A tyrosine on a short helix sits in the middle of this binding site, with an isoleucine and a serine beside it and charged side chains farther out. The site belongs to a SIR2-like domain-containing protein, and the binder is a helical minibinder of 69 residues. All structures and binding outcomes here come from computation, not measurement.

Target sequence: MKEEKIDISGVDSDLISQEKNQAKKSRILNGKKIAISVSVNEDLDKIGFSEQHLNDISIEIARYIIANDGVALYGGDLRENGFTYYFSELSNQYKKANDKNFKFVNYFVFPNTRRLTRDVKIDFYSKQIEIKEISVPKTVSIIEHKEYNPSKSIEDRYSFCECFKEMRVQMAKDCSARILIGGKTTNYLGYIPGVIEEALYTLKENKPLFLVGGFGGATKKLIKLIKGEDVEELTNNFQYNTDFLIEFKDYIYSKCDYADFNKLKEELLKFNLNKLSELNKLSVEENEILFSSKNIHEIVYLIMKGLRRL

Starting binder: MRELSREQVLLIVRGFLRDLAEQDGSPGFTDDVIEALAEKMVEAYEADPDLTLEQFLRVVDRVYERLRR

Predicted starting complex, target first:
């Protein structure tokens, strides 16, 4: 079999410049920090999906962010989803000799900081995952060794709510954009559904949101709200529906404006589909596709299309 | 065979030490001290090719604890 020599006569400064420009395209998210919020929700079984499907989507989104030199920010404990192994592999796959930042940052706040033993920290850093511990806010005092019960103690729940709020406020300040998928509308431990609180503080920072609504949950409810629909789950009557939660509402009445779902909705309704499109650099039509798509390739394509325009 | 460059290991050690010092309230671990300690630890890591990154960070932890006491 004859060996053919490679023809290099077409290699000139224009071709080399084209390949240099293409290499620069792989760094389009350099210096960008993308917060990813993907969580299970009440609708998954109804639509034929599982937690593993959401995890697969989250990993693929993270892959494209890391491959383009971005940083992925995650709130909550990455171990709960089994992500630490996958993110370690992604860090190794896309490492560069001149990397200045961790590719993955996991934000922790009380109560999750109690799970950060020295062994856990060694494990995270050995997997190239940075831990960012958020200080307990001045509004609460955390008692060492106390067993907290946010389902039975008003003050314990308030402590949890203030801590989760502090983390979400800081993540919104740190991020360049946020991606939301799913999320519970009930049985959350913050002031409001976690995905909604993340959206709120991201919008208050005037930062892009990518809303993936095809998997339901609080993200889909937020999409409906932004489109001007009534959303039962985002009302005081729906949310404050047990004696404990009614008592909690009364306790926090003067402490958190957004725990009143009427005030929350007033703030969220300052944003509309046009404002969302301005921020995330997707057309209204492109956002409508992202709102309903269940196709991971289409979802990632649209997210990356918006992110590269930032 | 080590997959990480010296600079990548330095990044990891600095991040780890910074997190520990902040959590423990150890103000003597300034950025300059953390950088100097990280350089010494990475030198030792490079001198011991059989040491895994996890094992190495356990050594970093032990040295940190000795220094802050």
């Amino acid at each position: 079999m004859k060996e053919e020599k490679i023809d290099i006569s077409g290699v000139d400064s224009d071709l080399i410049s084209q390949e240099k420009n293409q290499a620069k395209k792989s760094r389009i998210l350099n210096g960008k920090k993308i917060a990813i919020s993907v969580s299970v929700n009440e609708d998954l079984d109804k639509i034929g999906f599982s937690e593993q499907h959401l995890n697969d989507i989250s990993i693929e989104i993270a892959r494209y962010i890391i491959a383009n030199d971005g940083v992925a920010l995650y709130g909550g404990d990455l171990r709960e989803n089994g992500f630490t192994y996958y993110f370690s592999e992604l860090s190794n796959q896309y490492k560069k000799a001149n990397d200045k930042n961790f590719k993955f940052v996991n934000y922790f706040v009380f109560p999750n900081t109690r799970r950060l033993t020295r062994d856990v920290k060694i494990d995270f850093y050995s997997k190239q995952i940075e831990i960012k511990e958020i200080s307990v806010p001045k509004t609460v005092s955390i008692i060492e060794h106390k067993e907290y019960n946010p389902s039975k103690s008003i003050e314990d729940r308030y402590s949890f709510c203030e801590c989760f709020k502090e983390m979400r406020v800081q993540m919104a300040k740190d991020c360049s954009a946020r991606i939301l998928i799913g999320g519970k509308t009930t049985n959350y431990l913050g002031y409001i559904p976690g995905v909604i609180e993340e959206a709120l503080y991201t919008l208050k920072e005037n930062k892009p949101l990518f809303l993936v609504g095809g998997f339901g949950g609080a993200t889909k409810k937020l999409i409906k709200l932004i489109k001007g629909e009534d959303v039962e789950e985002l009302t005081n009557n729906f949310q404050y529906n047990t004696d404990f939660l009614i008592e909690f509402k009364d306790y926090i009445y003067s402490k958190c404006d957004y725990a009143d779902f009427n005030k929350l909705k007033e703030e969220l309704l300052k944003f509309n589909l046009n404002k969302l499109s301005e921020l995330n650099k997707l057309s209204v039509e492109e956002n409508e596709i992202l709102f309903s798509s269940k196709n991971i390739h289409e979802i990632v394509y649209l997210i990356m299309k918006g992110l590269r325009r930032l | 065979m080590r997959e990480l460059s010296r600079e990548q290991v330095l990044l990891i050690v600095r991040g780890f030490l910074r997190d520990l010092a902040e959590q423990d309230g150890s103000p003597g671990f300034t950025d300059d001290v953390i950088e100097a300690l990280a350089e010494k630890m990475v030198e030792a890591y490079e001198a011991d090719p059989d040491l895994t990154l996890e094992q190495f960070l356990r050594v970093v932890d032990r040295v940190y604890e000795r220094l802050r006491r």

The tyrosine is the target's Tyr125. The binder meets it with Ile12, Phe16 and Asp19 from helix 1 and Leu57 from helix 3. To one side, binder residues Asp24, Asp61 and Glu65 form salt bridges with the target's Arg118. Each mutant is made from, and compared with, the best design so far, called the reference.

## Q8R+L11M+E35Q+E54V

Together, Q8R+L11M+E35Q+E54V give a predicted gain. In helix 1, Gln8 lies against the target's Lys95 and hydrogen-bonds to the Lys96 backbone. Arg8 still rests on Lys95, but forms a salt bridge with Asp99 and hydrogen bonds to Gln128 and the backbones of Ser91 and Tyr94. In helix 3, Val54 removes a negative charge from beside the target's Asp123.

Met11 keeps the leucine's partners, position 35 in helix 2 has no lasting contact either way, and binder Leu4 loses touch with Gln128. The arginine's bonds and the relief of repulsion are plausible causes, but no change is tested alone. All four pass into the new reference.

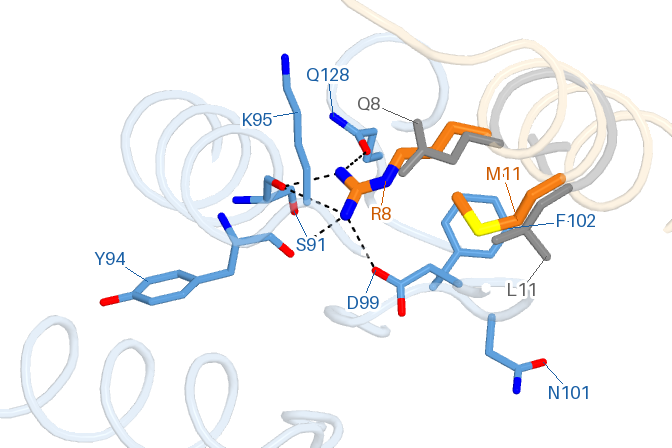
Q8R+L11M, with old side chains in gray, new ones in orange, and target residues, including Ser91, Lys95, Asp99, Phe102 and Gln128, in blue. The close-ups each come from a single predicted structure, whose polar contacts are dashed; the text counts only contacts that most of the models share.

## Q23S

Predicted binding is stronger with Q23S. Gln23, in helix 1, simply leans on the target's Glu133, whereas serine hydrogen-bonds to both Glu133 and Lys121. Binder Asp19 also comes into contact with the target's Ile131. A hydroxyl can both donate and accept hydrogen bonds, which probably suits this pair of opposite charges. Ser23 is carried forward.

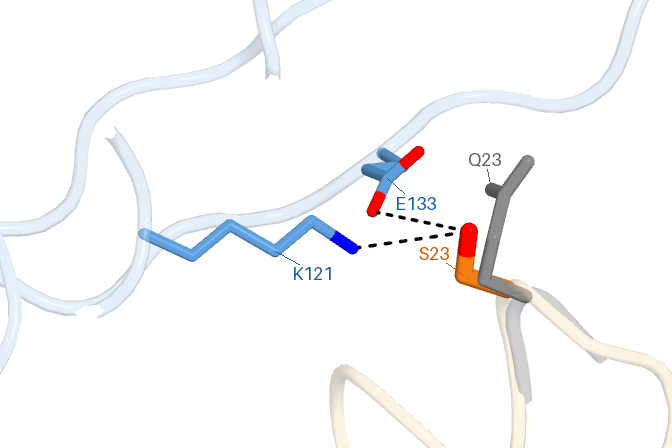
Q23S beside the target's Lys121 and Glu133.

## V54I

V54I leaves predicted binding about the same. From this spot in helix 3, valine and isoleucine alike only graze the target's Ile122 and Ser126, so the extra carbon seems to find little to cover. Binder Arg8 shows its bond to the target's Tyr94 backbone, a contact that comes and goes between models. The reference keeps Val54.

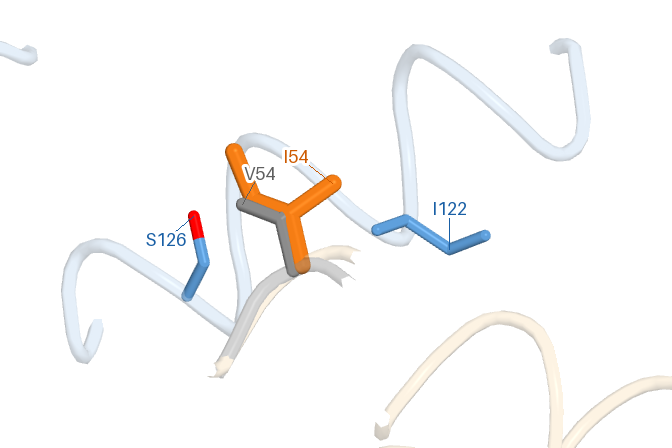
V54I with target residues Ile122 and Ser126.

## D24E+L53K+L57K+E65Q

The combination D24E+L53K+L57K+E65Q is computed to be highly unfavorable. The mutant cannot be placed reliably on the target, so only the old contacts can guide us. Binder Leu53 covers the target's Ser126, and Leu57 covers Ile122, Tyr125 and Ser126. Lysines there would bring charge onto a largely nonpolar patch, where shedding water is costly.

The other changes lengthen one binder partner of Arg118, Asp24, and neutralize another, Glu65. Any of the four could contribute, and none is kept.

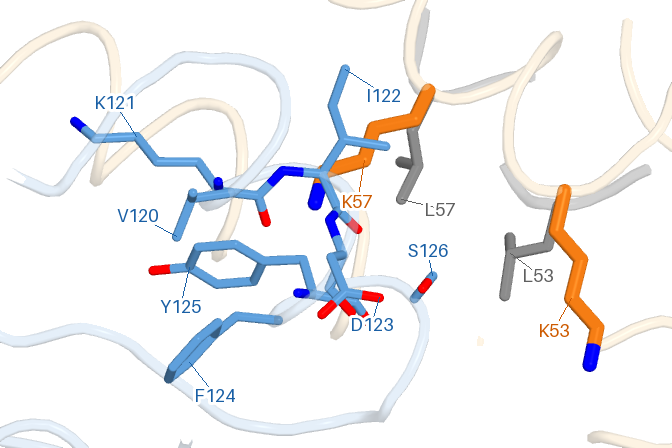
L53K+L57K laid onto the reference pose, with the target stretch from Val120 to Ser126.

## R14K

The predicted effect of R14K is neutral. Arg14, in helix 1, only brushes the target's Lys100, and the lysine makes no persistent contact. With the charge preserved at a peripheral position, there is apparently little to gain or lose. Arg14 stays.

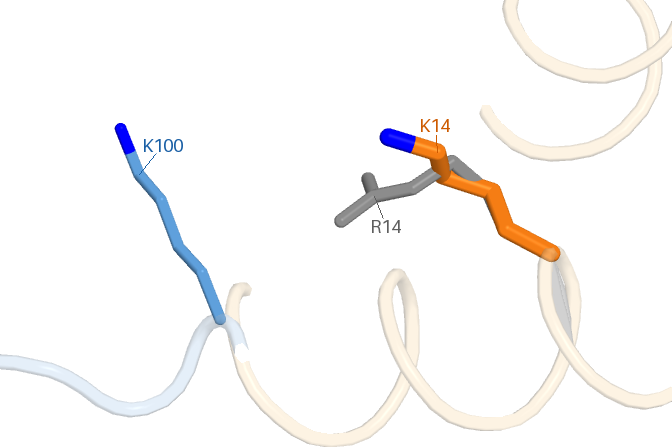
R14K and the target's Lys100.

## D61W

D61W is expected to leave affinity roughly unchanged. Asp61, in helix 3, both touches the target's Arg118 and pairs with its charge. Tryptophan keeps the contact but gives up the salt bridge. Elsewhere, binder Ser23 and Arg58 lose their links to the target's Lys121 and Asp119, respectively, while Arg8 picks up the Tyr94 backbone.

An aromatic ring can sit comfortably against arginine, which may offset the losses. The reference retains Asp61.

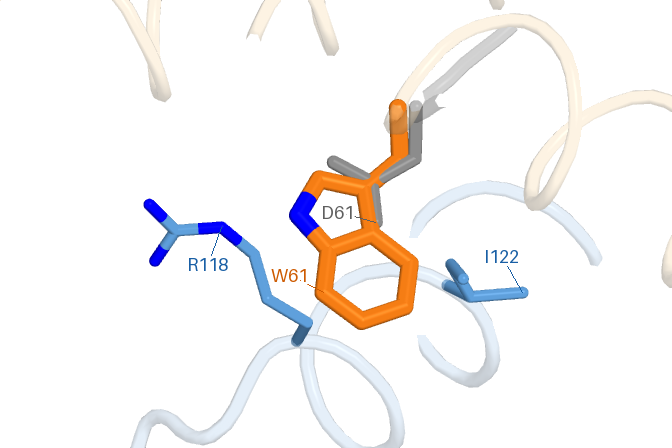
D61W near Arg118 and Ile122 of the target.

## L53I

With L53I, there is no appreciable predicted gain or loss. Isoleucine rests on the target's Ser126 as leucine does. The two are equal in size and similarly nonpolar, so this helix 3 position appears indifferent to where the side chain branches. Leu53 remains.

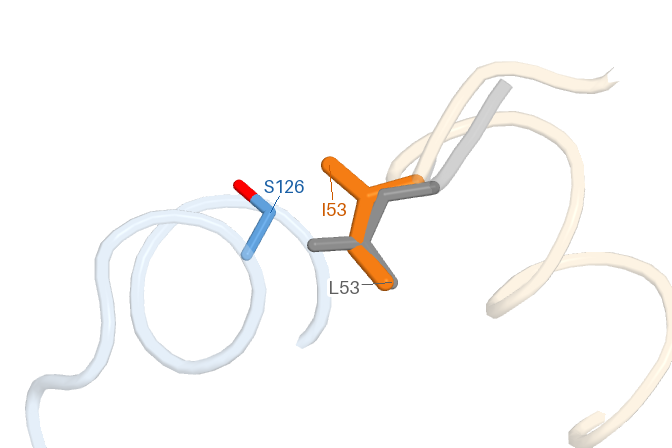
L53I next to the target's Ser126.

## F16A

F16A brings a large predicted loss. In the reference, the Phe16 ring extends from helix 1 across the target's Lys121, Ile122 and Tyr125. With alanine, the modelling settles on no trustworthy arrangement of the complex. A methyl group cannot fill the space of a ring, so the likely cause is missing packing at the center of the interface. Phe16 is retained.

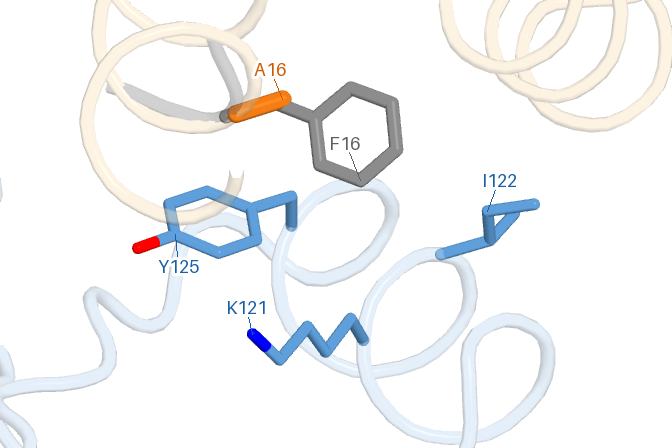
F16A superimposed on the reference pose, with target residues Lys121, Ile122 and Tyr125.

## M11E

Predicted binding is much weaker for M11E. Met11, in helix 1, lies along the target loop of Lys100, Asn101 and Phe102. Glutamate loses Asn101 and, although it touches Lys100, forms no salt bridge with it. Binder Arg8 also lets go of the target's Ser91, and binder Ile12 of Gln128.

A carboxylate is probably poorly accommodated against the Phe102 ring. A nearby lysine is therefore not enough reason to introduce an acid. The reference keeps Met11.

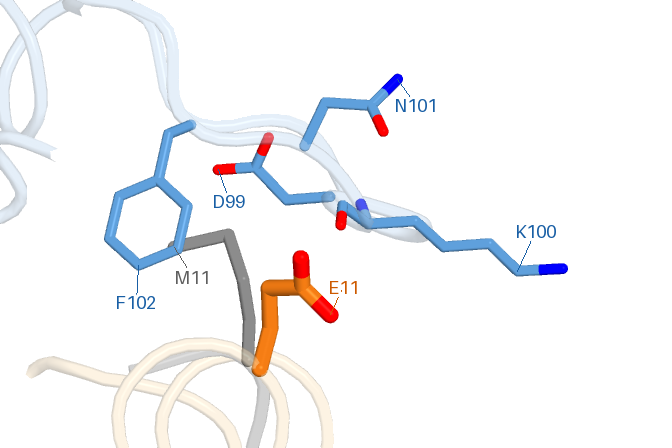
M11E with the target's Asp99, Lys100, Asn101 and Phe102.

## Y64H

Y64H is computed to make little difference. Tyr64, in helix 3, just reaches the target's Arg118, and histidine has no stable contact. Binder Glu65 loses its salt bridge to Arg118, but binder Arg68 also stops holding a positive charge near that residue. These effects may cancel, or both may be small. The change is not adopted.

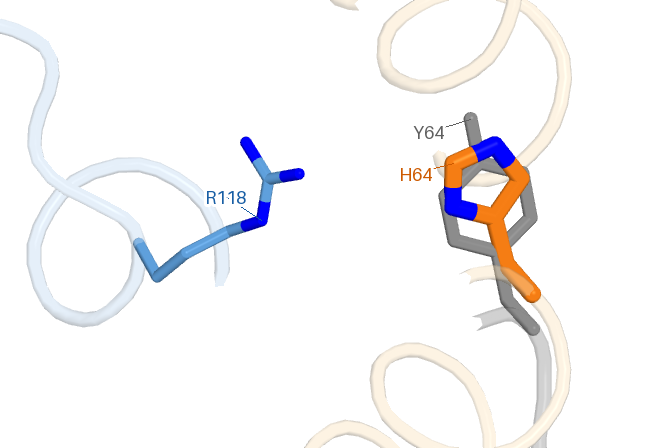
Y64H and Arg118 of the target.

## S23Y

S23Y is expected to reduce affinity sharply. Tyrosine lies against the target's Glu133 but makes neither of the serine's hydrogen bonds to Lys121 and Glu133. It too has a hydroxyl, but carries it at the far end of a rigid ring. Since glutamine also touches Glu133 without bonding, position 23 seems to need its polar group close to the binder backbone. Ser23 stays.

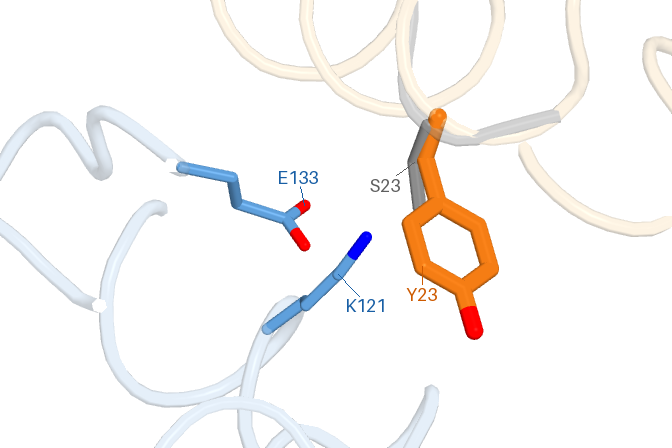
S23Y alongside target residues Lys121 and Glu133.

## M11V

Predicted binding holds about level with M11V. Though shorter, valine still meets the target's Lys100, Asn101 and Phe102. Binder Arg8 trades one target backbone partner, Ser91, for another, Asn101. Leucine, methionine and valine all reach the same loop residues, so the contrast with glutamate suggests that nonpolar character matters more here than length. The reference is unchanged.

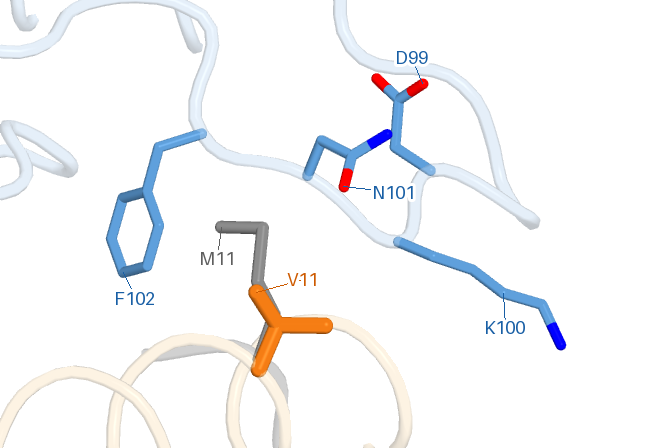
M11V beside the target loop from Asp99 to Phe102.

## L53S

For L53S, the predicted effect is strongly negative. Serine scarcely reaches the target's Ser126, which leucine and isoleucine both cover. Binder Val54 settles against the target's Ile122, but this does not make up the difference. Position 53 probably needs nonpolar bulk, even though its partner is a small polar residue. Leu53 is kept.

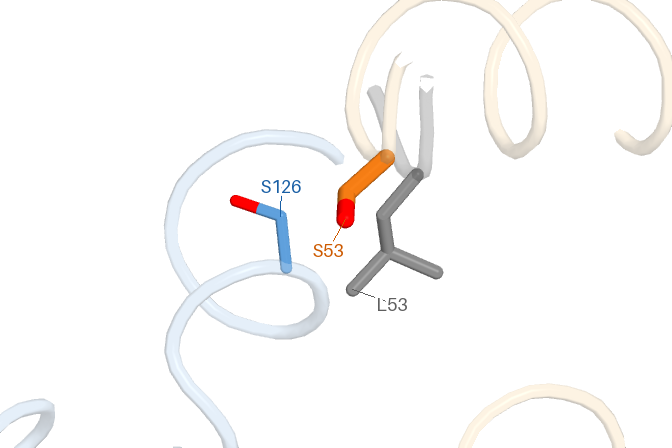
L53S with Ser126 of the target.

## L57F

A large predicted loss follows from L57F. Phenylalanine contacts the same target residues as leucine: Ile122, Tyr125 and Ser126. The differences appear in helix 1, where Ile12 loses Tyr125 and Arg8 switches from the target's Ser91 backbone to that of Asn101.

That switch also occurs in M11V without a predicted penalty, so it is an unlikely cause. The larger ring may disturb how the two helices share Tyr125, though the contacts do not fully explain so large an effect. Leu57 remains.

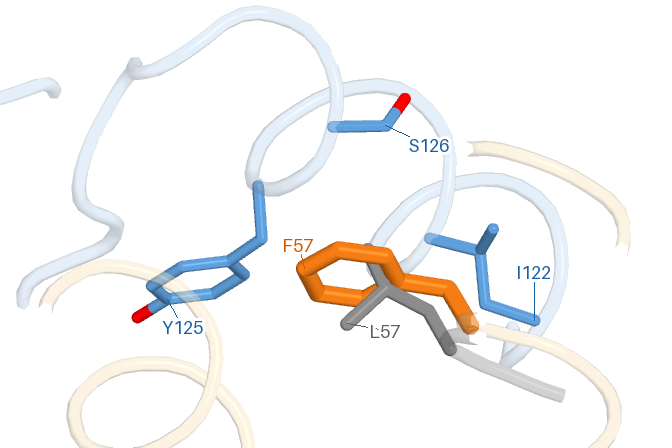
L57F among the target's Ile122, Tyr125 and Ser126.

## D19N

D19N is expected to enhance affinity. Asp19, in helix 1, forms a salt bridge with the target's Lys121 but also sits close to the negative Glu133. Asparagine hydrogen-bonds to both, adds a bond to the Ile131 backbone, and still lies against Lys121 and Tyr125. Elsewhere, binder Arg58 loses its salt bridge with the target's Asp119.

An amide has nearly the shape of a carboxylate, but is neutral and can donate hydrogen bonds. The new bonds and the removal of repulsion plausibly outweigh the lost salt bridges. Asn19 joins the reference.

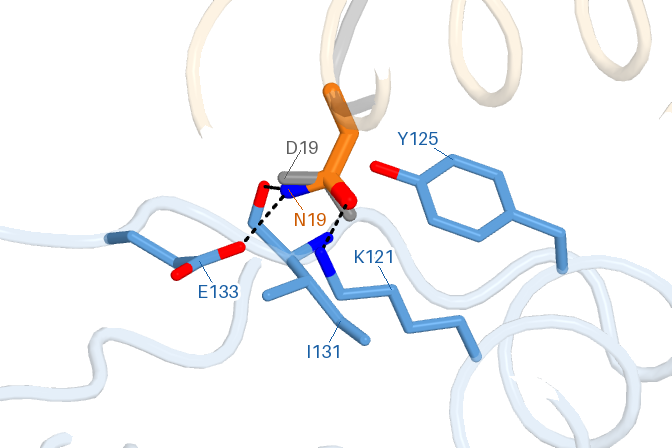
D19N with target residues Lys121, Tyr125, Ile131 and Glu133.

## The design and its site

The best design overall carries Q8R+L11M+D19N+Q23S+E35Q+E54V. Its predicted binding is much stronger than that of the starting binder, and its interface is modelled with confidence.

Final binder: MRELSRERVLMIVRGFLRNLAESDGSPGFTDDVIQALAEKMVEAYEADPDLTLVQFLRVVDRVYERLRR

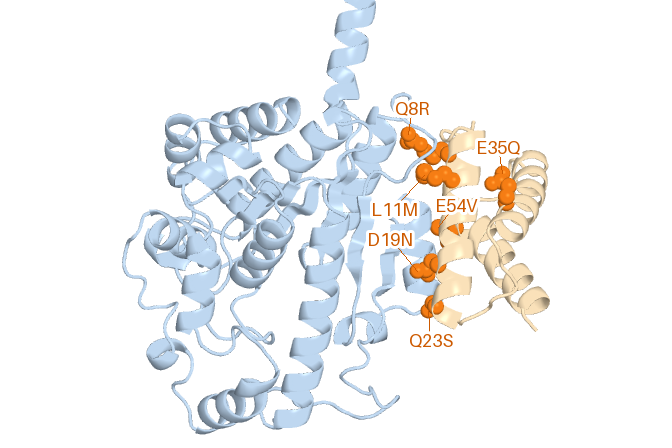
The whole final complex, with the target in pale blue, the binder in pale orange, and side chains that differ from the start as orange spheres.

At the center, the predictions favor closely fitted nonpolar side chains over the target's Ile122, Tyr125 and Ser126. On the binder, that means phenylalanine at 16, leucine at 57, and leucine or isoleucine at 53. Binder position 11 also favors a nonpolar residue, such as methionine or valine, against the target's Phe102 loop.

Facing the target's Lys121 and Glu133, the predictions favor compact, neutral side chains that bond to both: Asn19 and Ser23. Binder Arg8 and Val54 suit their surroundings, though their support comes only from a combined mutant. Binder acids surround the target's Arg118, but the salt bridge from either Asp61 or Glu65 can disappear with little net predicted effect.

The changes to avoid, by these predictions, are shrinking binder position 16 to alanine or 53 to serine, putting an aromatic ring at 23 or 57, and placing an acid at 11.